An antibody approaching this site on a DUF4362 domain-containing protein from Desulfitobacteriaceae faces mixed chemistry. Strands bearing aromatic and aliphatic side chains lie beside loops rich in charge, and any polar group that gets buried needs a partner to replace the water it loses. All structures and outcomes here come from computation, not measurement.

Target: MSLTACSALFPYYSSNKAIENGDVVVSGSKIYNIDKLDKFIDSINRGEKTKVQIDKYNIKNNPAMYIIEFDGKLLSYSFARPSDDDSKDILAGVNPEIEKASREENEDGINYYLTDNRGVKTCIFTVPK

Starting antibody Fv: VH: QVQLQESGPGLVKPSQTLSLTCTVSAYPIHFLYLENWIRQHPGKGLEWIGYIFPFGKPKYNPSLKSRVTISRDTSKNQFSLKLSSVTAADTAVYYCARMDVFDFEDSWGQGTTLTVSS VL: DIQMTQSPSSLSASVGDRVTITCRASQNIGYNVAWYQQKPGKVPKPLIYSASDLESGVPSRFSGSGSGTDFTLTISSLQPEDVATYFCHQFSLQSWTFGAGTKLELK

This is the structural model for those sequences.
């Protein structure tokens, strides 16, 4: 059994694969699957368990991956880069209680917000014009 | 453009707690960014103090961990540094900086000089 | 704890010279390295991120290379305005560290 010649045993996460999987993908100036972020916002406002992954590809076509999960009350999130084993724990241990989500369109673009149980509003993504 | 500005007392006596605040303007608090404190001793290089993320626990330089607290007030677009039990060795220019977790691009404040003198 | 060993600590060169500054990480950090330029009395300015990617507005005579543990900042043809101190910076999740700096002066 040889593992070195079989690409199926050594996965990499291309931007095309990410788009097919339904991730929100940022590559250059293009954003793919933004409707998945809209769905994520809607699910939070209905109190429903939901998850979104946001992948940004650099000029070397390497991703940085940001995963946001909502369990119906608490948010959890993680950050990962496939080439950086240490990156996955950068956000661990923080689980804010989220009461609502919103999007706001202005002259600079569309901003996506989460509002916690203290009323604090945090931007999670910006779609520029 | 995001802009960061440090503020603090300028002069602190030995054994007191240093307290600095960084105000972020022109761009909202965004959880794809890490908010950092960095210092530079006179004529020396840069020393990372720690960072905090939007909903996260802070992470500190191990050499300072026992004396440092970093906190955030997102309603004011501010984050703060407290360094306890200061000595003359803590005299430095203190910078706040924001780093994009995707690209590691960053923006720095102008720095504020903090002198520890009796 | 990741150490960044930067060399040389100082360097004199003439206009037009090729200048090379190195950093070595105490363990594999992929390409999680940035380079900064700092002029006297000024805030550090980023030049290079992700080991080799130029920041916007940085002249093309600056380049970065390396991955893993060995990293290099190169100025292909030194200009007078490049007189500064240069720092490498590693970004990994355990701690962030800076190299000690390289003071670059004109001959």

Antibody residues are marked heavy or light, and unmarked residues belong to the target. Numbering is sequential along each chain. Each design builds on the baseline, the best design so far.

## Design 1: light 32

In the presence of light Asn32→Thr, predicted binding appears unaffected. This CDR-L1 asparagine hydrogen-bonds to Asp84, whereas threonine only grazes Arg81 and Ser83. The bond seems to be worth little, and the baseline stays.

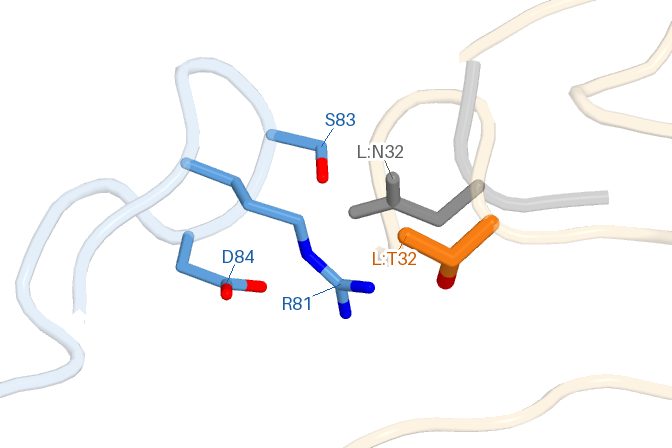
Light Asn32→Thr near Arg81, Ser83 and Asp84, with the old side chain gray, the new one orange and target residues blue. Each close-up shows one of several predicted models, with close polar atoms joined by dashes; the description keeps to bonds found in a majority of the models.

## Design 2: heavy 55, light 31

Flag on heavy Phe55→Thr with light Tyr31→Asn: a predicted affinity loss. In CDR-H2, threonine hydrogen-bonds to Tyr77 but gives up the ring's packing against Leu75, Pro96 and Thr122. Light residue 31 leaves Asn62, and heavy Asp100 loses its salt bridge to Lys56. Either mutation could be responsible, and neither is kept.

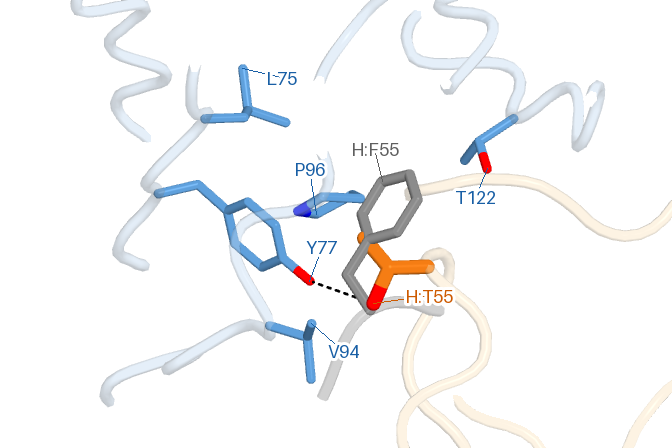
Heavy Phe55→Thr near Leu75, Tyr77, Pro96 and Thr122.

## Design 3: light 93

Modeling suggests that, with light Leu93→Met, the antibody retains its affinity. This CDR-L3 position still touches Ile90 and trades Asp86 for Phe79, apparently an even exchange between similar hydrophobic side chains. Leucine stays.

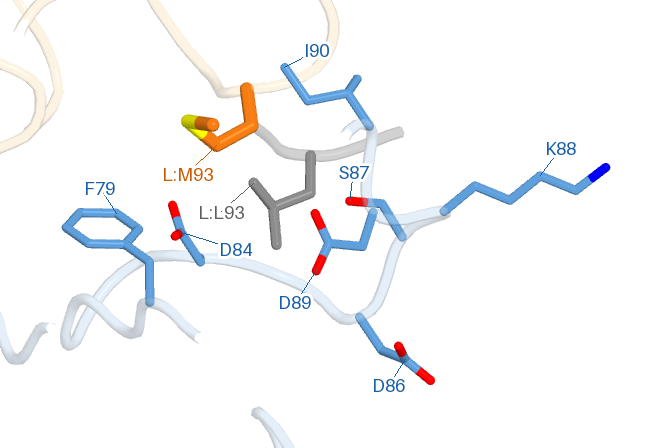
Light Leu93→Met near Phe79, Asp86 and Ile90.

## Design 4: light 50

The mutation here is light Ser50→Gly: predicted binding holds. The CDR-L2 serine merely brushes Lys60 and glycine makes no lasting contact, so there is probably little to lose. The baseline is unchanged.

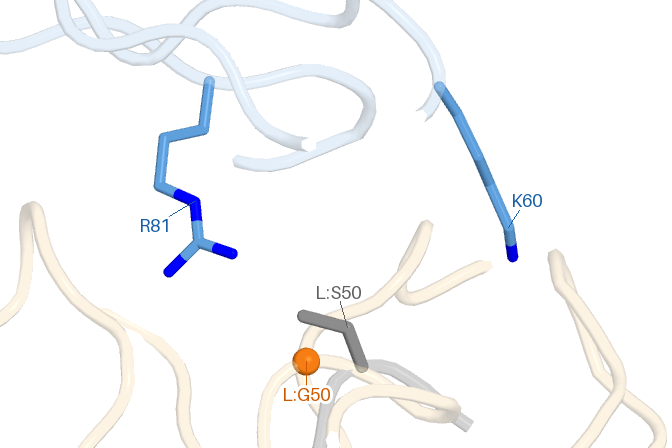
Light Ser50→Gly near Lys60 and Arg81.

## Design 5: heavy 30 and 102

In the presence of heavy His30→Arg and heavy Phe102→Tyr, predicted binding appears enhanced. In CDR-H1, the longer arginine keeps Cys123, leaves Ile124 and reaches Thr126 with a hydrogen bond. In CDR-H3, tyrosine keeps Lys56, Tyr66 and Phe79, drops Ala64 and adds a backbone hydrogen bond to Lys56.

The antibody also shifts, bringing heavy Leu32 onto Phe79 and breaking heavy Asp100's salt bridge. This design alone cannot divide the credit. Both mutations enter the baseline.

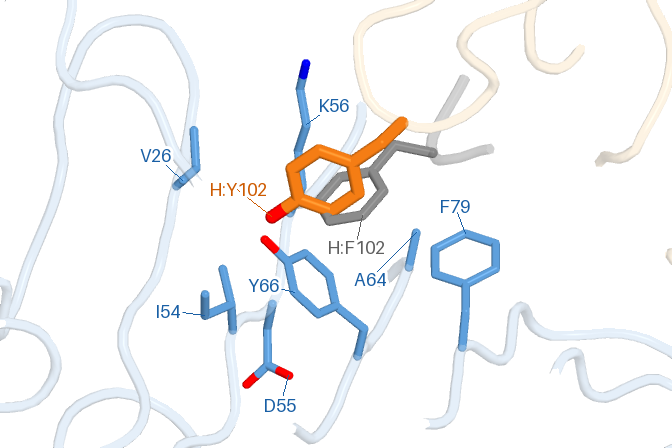
Heavy Phe102→Tyr near Lys56, Ala64, Tyr66 and Phe79.

## Design 6: heavy 54 and 55

Flag on heavy Pro54→Tyr with heavy Phe55→Gly: a predicted affinity gain. Tyrosine preserves proline's backbone bond to Tyr77, lies against Asn95 and hydrogen-bonds to Asp116. Glycine surrenders the ring's contacts with Tyr77 and Asn95 but bonds backbone to backbone with Val94.

Nearby, heavy Phe31 trades its backbone bond with Cys123 for packing on Leu75 and Asn95, and heavy Leu32 gains Tyr77. The reshaped CDR-H2 plausibly lets CDR-H1 settle closer. Both mutations are carried forward.

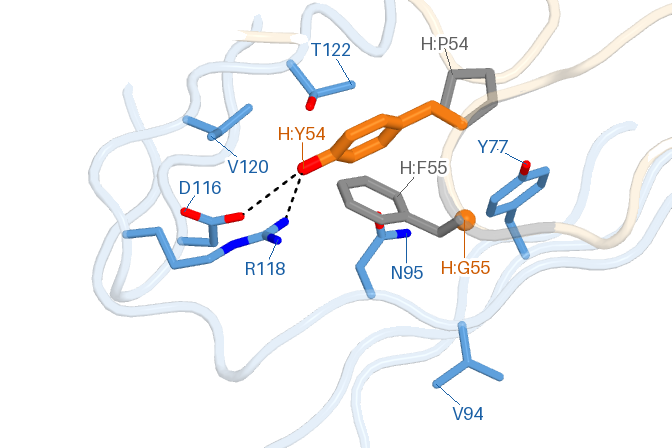
Heavy Pro54→Tyr and heavy Phe55→Gly near Tyr77, Val94, Asn95 and Asp116.

## Design 7: heavy 31

Modeling suggests that, with heavy Phe31→Ile, the antibody loses affinity. Isoleucine retains Tyr77, Thr122 and Ile124 but misses Tyr66, Leu75, Asn95 and Leu114. Hydrophobicity alone seems insufficient for a patch this broad, so the ring stays.

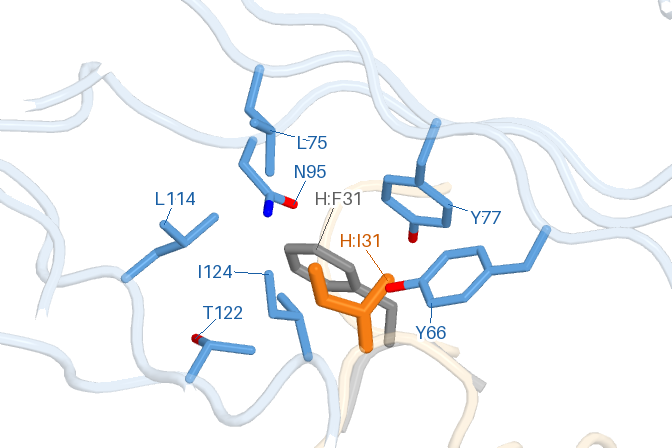
Heavy Phe31→Ile near Tyr66, Leu75, Tyr77 and Leu114.

## Design 8: light 32 and 53

Here the mutations are light Asn32→Trp and light Asp53→Tyr: predicted binding worsens. Tryptophan rests on Arg81, which asparagine only grazes, while tyrosine touches Ile59 just as aspartate does. Heavy Leu32 loses Tyr77 and heavy Tyr51 loses Leu91, suggesting that the added bulk disturbs packing elsewhere. Both are dropped.

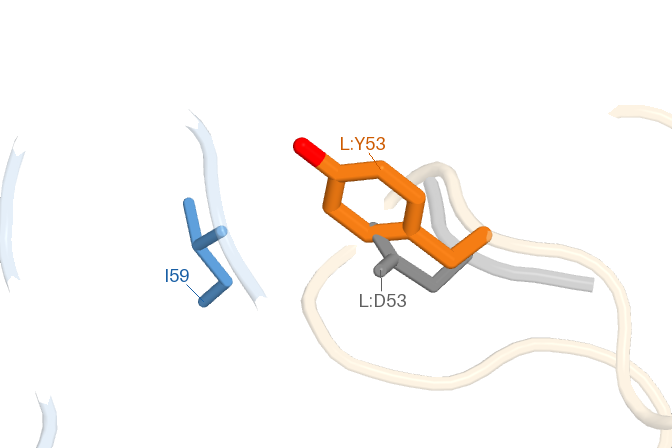
Light Asp53→Tyr beside Ile59, with the old binder laid onto the new pose.

## Design 9: heavy 30, light 32

In the presence of heavy Arg30→Glu and light Asn32→Tyr, predicted binding appears greatly diminished. Glutamate keeps Cys123 but loses the Thr126 bond. Tyrosine replaces glancing contacts with packing on Arg81 and a bond to the Pro82 backbone.

As the antibody shifts, heavy Ile29 loses its backbone pairing with Cys123, and heavy Phe31 leaves Asn95 and Leu114. Disruption of CDR-H1 may outweigh the gains. Neither mutation is kept.

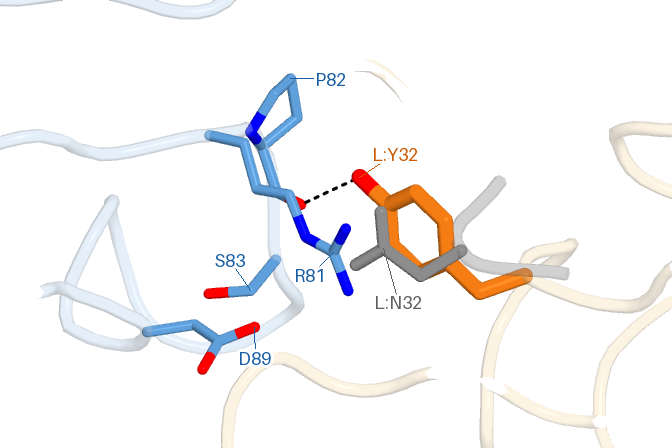
Light Asn32→Tyr near Arg81, Pro82, Ser83 and Asp89.

## Design 10: light 93 and 94

Flag on light Leu93→Tyr with light Gln94→Lys: a predicted affinity loss. Tyrosine keeps leucine's partners except Arg81, and light Phe91 loses its backbone bond to that same arginine. Lysine contacts Asp89 in place of glutamine's bond to the Lys88 backbone. A looser hold on this target loop may be the cost, and the baseline stands.

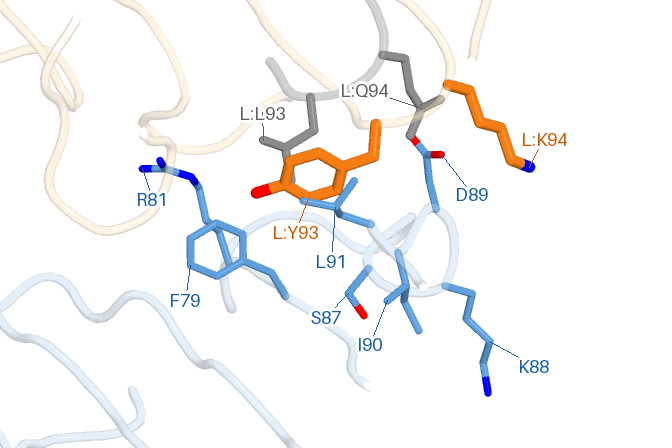
Light Leu93→Tyr and light Gln94→Lys near Arg81, Lys88 and Asp89.

## Design 11: heavy 32 and 55

Modeling suggests that, with heavy Leu32→Ile and heavy Gly55→Leu, affinity falls sharply. Isoleucine, branched nearer the backbone, keeps Tyr66 but loses Tyr77 and Phe79. The new leucine touches Tyr77 and Pro96 but forfeits glycine's backbone bond with Val94. Either loss could explain the result, and both mutations are discarded.

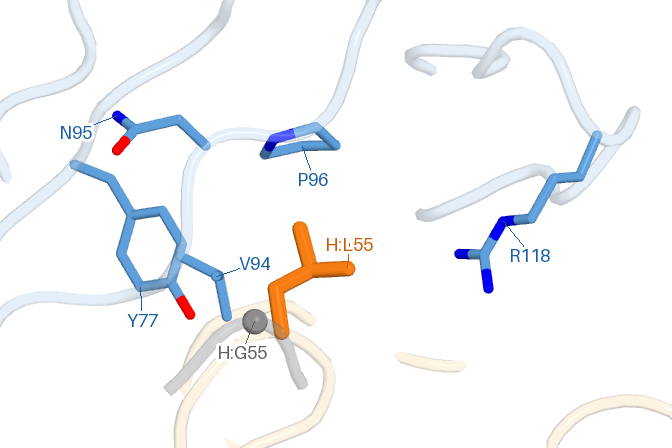
Heavy Gly55→Leu near Tyr77, Val94 and Pro96.

## Design 12: heavy 102

The mutation here is the reversion heavy Tyr102→Phe: predicted binding improves. The ring keeps Lys56, Tyr66 and Phe79 and adds Ile54 and Phe125, nonpolar neighbors that probably suit it better without a hydroxyl. This hints that heavy Arg30 drives the gain in design 5, although the surroundings have since changed. Phenylalanine rejoins the baseline.

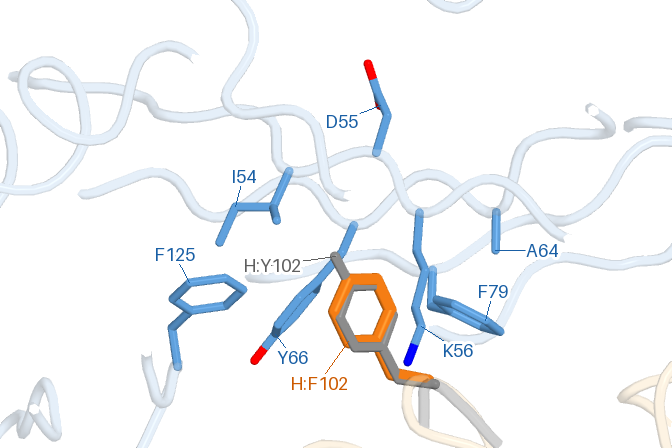
Heavy Tyr102→Phe near Ile54, Tyr66, Phe79 and Phe125.

## Design 13: light 32

In the presence of light Asn32→Tyr alone, predicted binding appears unaffected. Asparagine's hydrogen bonds to Arg81 and Asp89 in this baseline give way to packing on Arg81, seemingly a fair trade. That points toward heavy Arg30→Glu as the main liability in design 9. Asparagine stays.

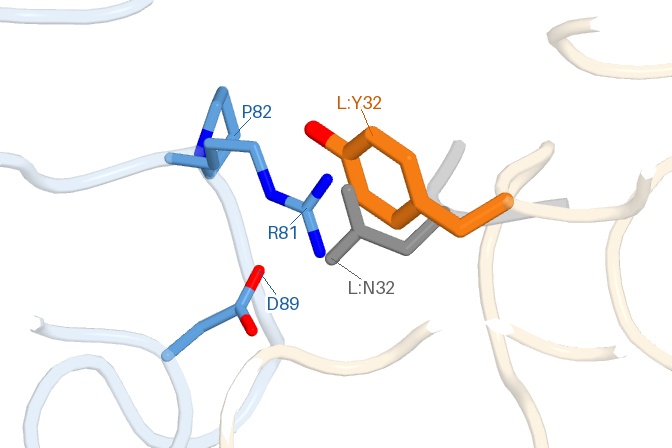
Light Asn32→Tyr near Arg81, Pro82 and Asp89.

## Design 14: heavy 31, light 32

Flag on heavy Phe31→Ile with light Asn32→Tyr: a large predicted affinity loss. Isoleucine holds only Tyr77 and Ile124, abandoning Leu75, Asn95, Leu114 and Thr122, while tyrosine again swaps hydrogen bonds for packing on Arg81. Designs 7 and 13 implicate mainly the missing phenylalanine. Neither mutation is kept.

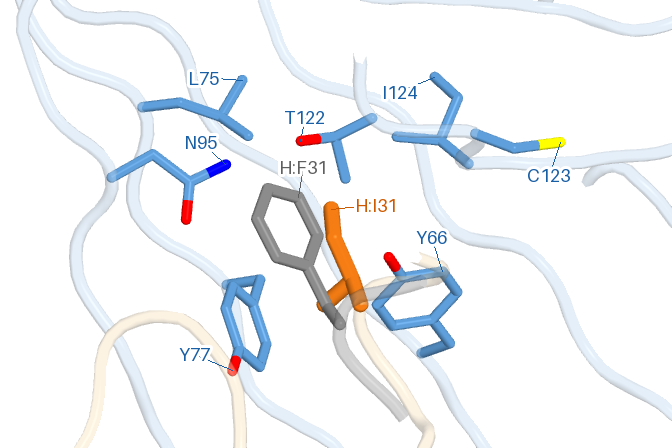
Heavy Phe31→Ile near Leu75, Tyr77, Thr122 and Ile124.

## Design 15: heavy 32 and 57

Modeling suggests that, with heavy Leu32→Asp and heavy Lys57→Val, affinity drops steeply. Leucine sits against Tyr66, Tyr77 and Phe79, whereas aspartate finds no stable partner, probably because a charge is costly to bury among rings. Heavy Phe31 also slips off Leu75 and Tyr77. Valine just brushes Ala92 where lysine makes no lasting contact, so it seems the lesser factor. The baseline stands.

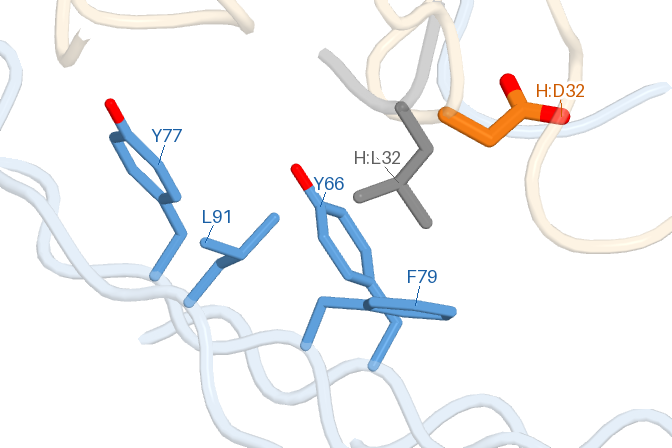
Heavy Leu32→Asp near Tyr66, Tyr77 and Phe79.

## Design 16: heavy 32, light 31

Here the mutations are heavy Leu32→Asp and light Tyr31→Ser: predicted binding worsens greatly. Aspartate again loses the aromatic cluster, serine loses Asn62, and heavy Phe31 leaves Leu75, Leu114 and Thr122. The repetition points to aspartate, though it is never tested alone. Both are dropped.

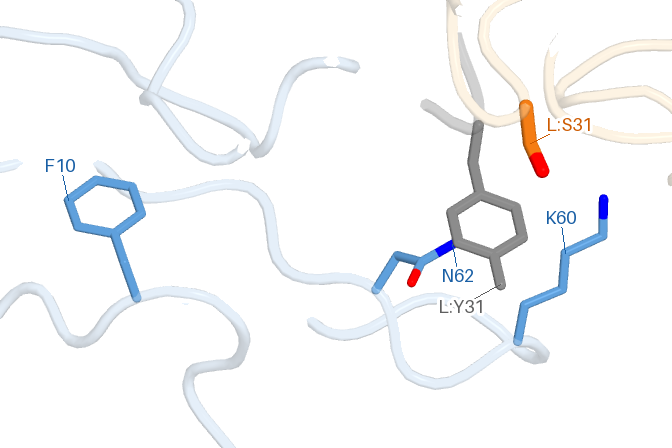
Light Tyr31→Ser near Phe10, Lys60 and Asn62.

## The resulting antibody

The best overall is design 12, predicted to bind far better than the start. It carries heavy His30→Arg, heavy Pro54→Tyr and heavy Phe55→Gly.

Final sequence: VH: QVQLQESGPGLVKPSQTLSLTCTVSAYPIRFLYLENWIRQHPGKGLEWIGYIFYGGKPKYNPSLKSRVTISRDTSKNQFSLKLSSVTAADTAVYYCARMDVFDFEDSWGQGTTLTVSS VL: DIQMTQSPSSLSASVGDRVTITCRASQNIGYNVAWYQQKPGKVPKPLIYSASDLESGVPSRFSGSGSGTDFTLTISSLQPEDVATYFCHQFSLQSWTFGAGTKLELK

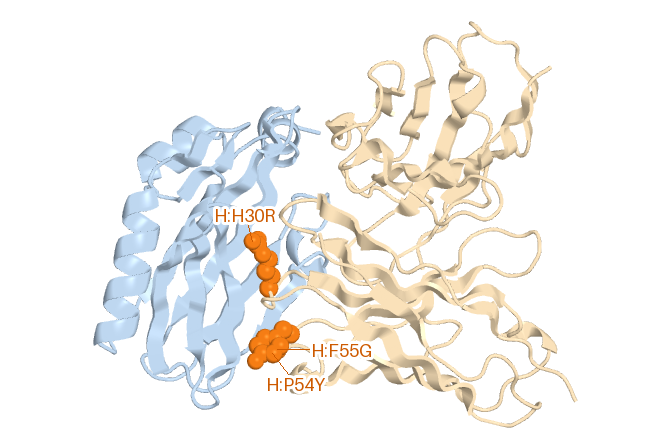
The whole final complex, with the target pale blue, the binder pale orange and side chains that differ from the start as orange spheres.

The predictions favor a closely fitted hydrophobic core. Heavy Phe31 spans the patch around Leu75 and Ile124, heavy Leu32 meets Tyr66, Tyr77 and Phe79, and heavy Phe102 reaches Ile54 and Phe125. Around that core, they favor heavy Arg30 bonding to Thr126, and heavy Tyr54 paired with heavy Gly55, whose backbone meets Val94. Heavy Asp103 supplies a salt bridge to Lys56.

The light chain appears more tolerant, accepting threonine or tyrosine at 32, glycine at 50 and methionine at 93 without gain. The predictions disfavor isoleucine at heavy 31 and a ring hydroxyl at heavy 102. On the weaker evidence of paired mutations, they also argue against acidic residues at heavy 30 or 32, isoleucine at heavy 32 with leucine at heavy 55, and enlarging light 32 and 53 or light 93 and 94 together.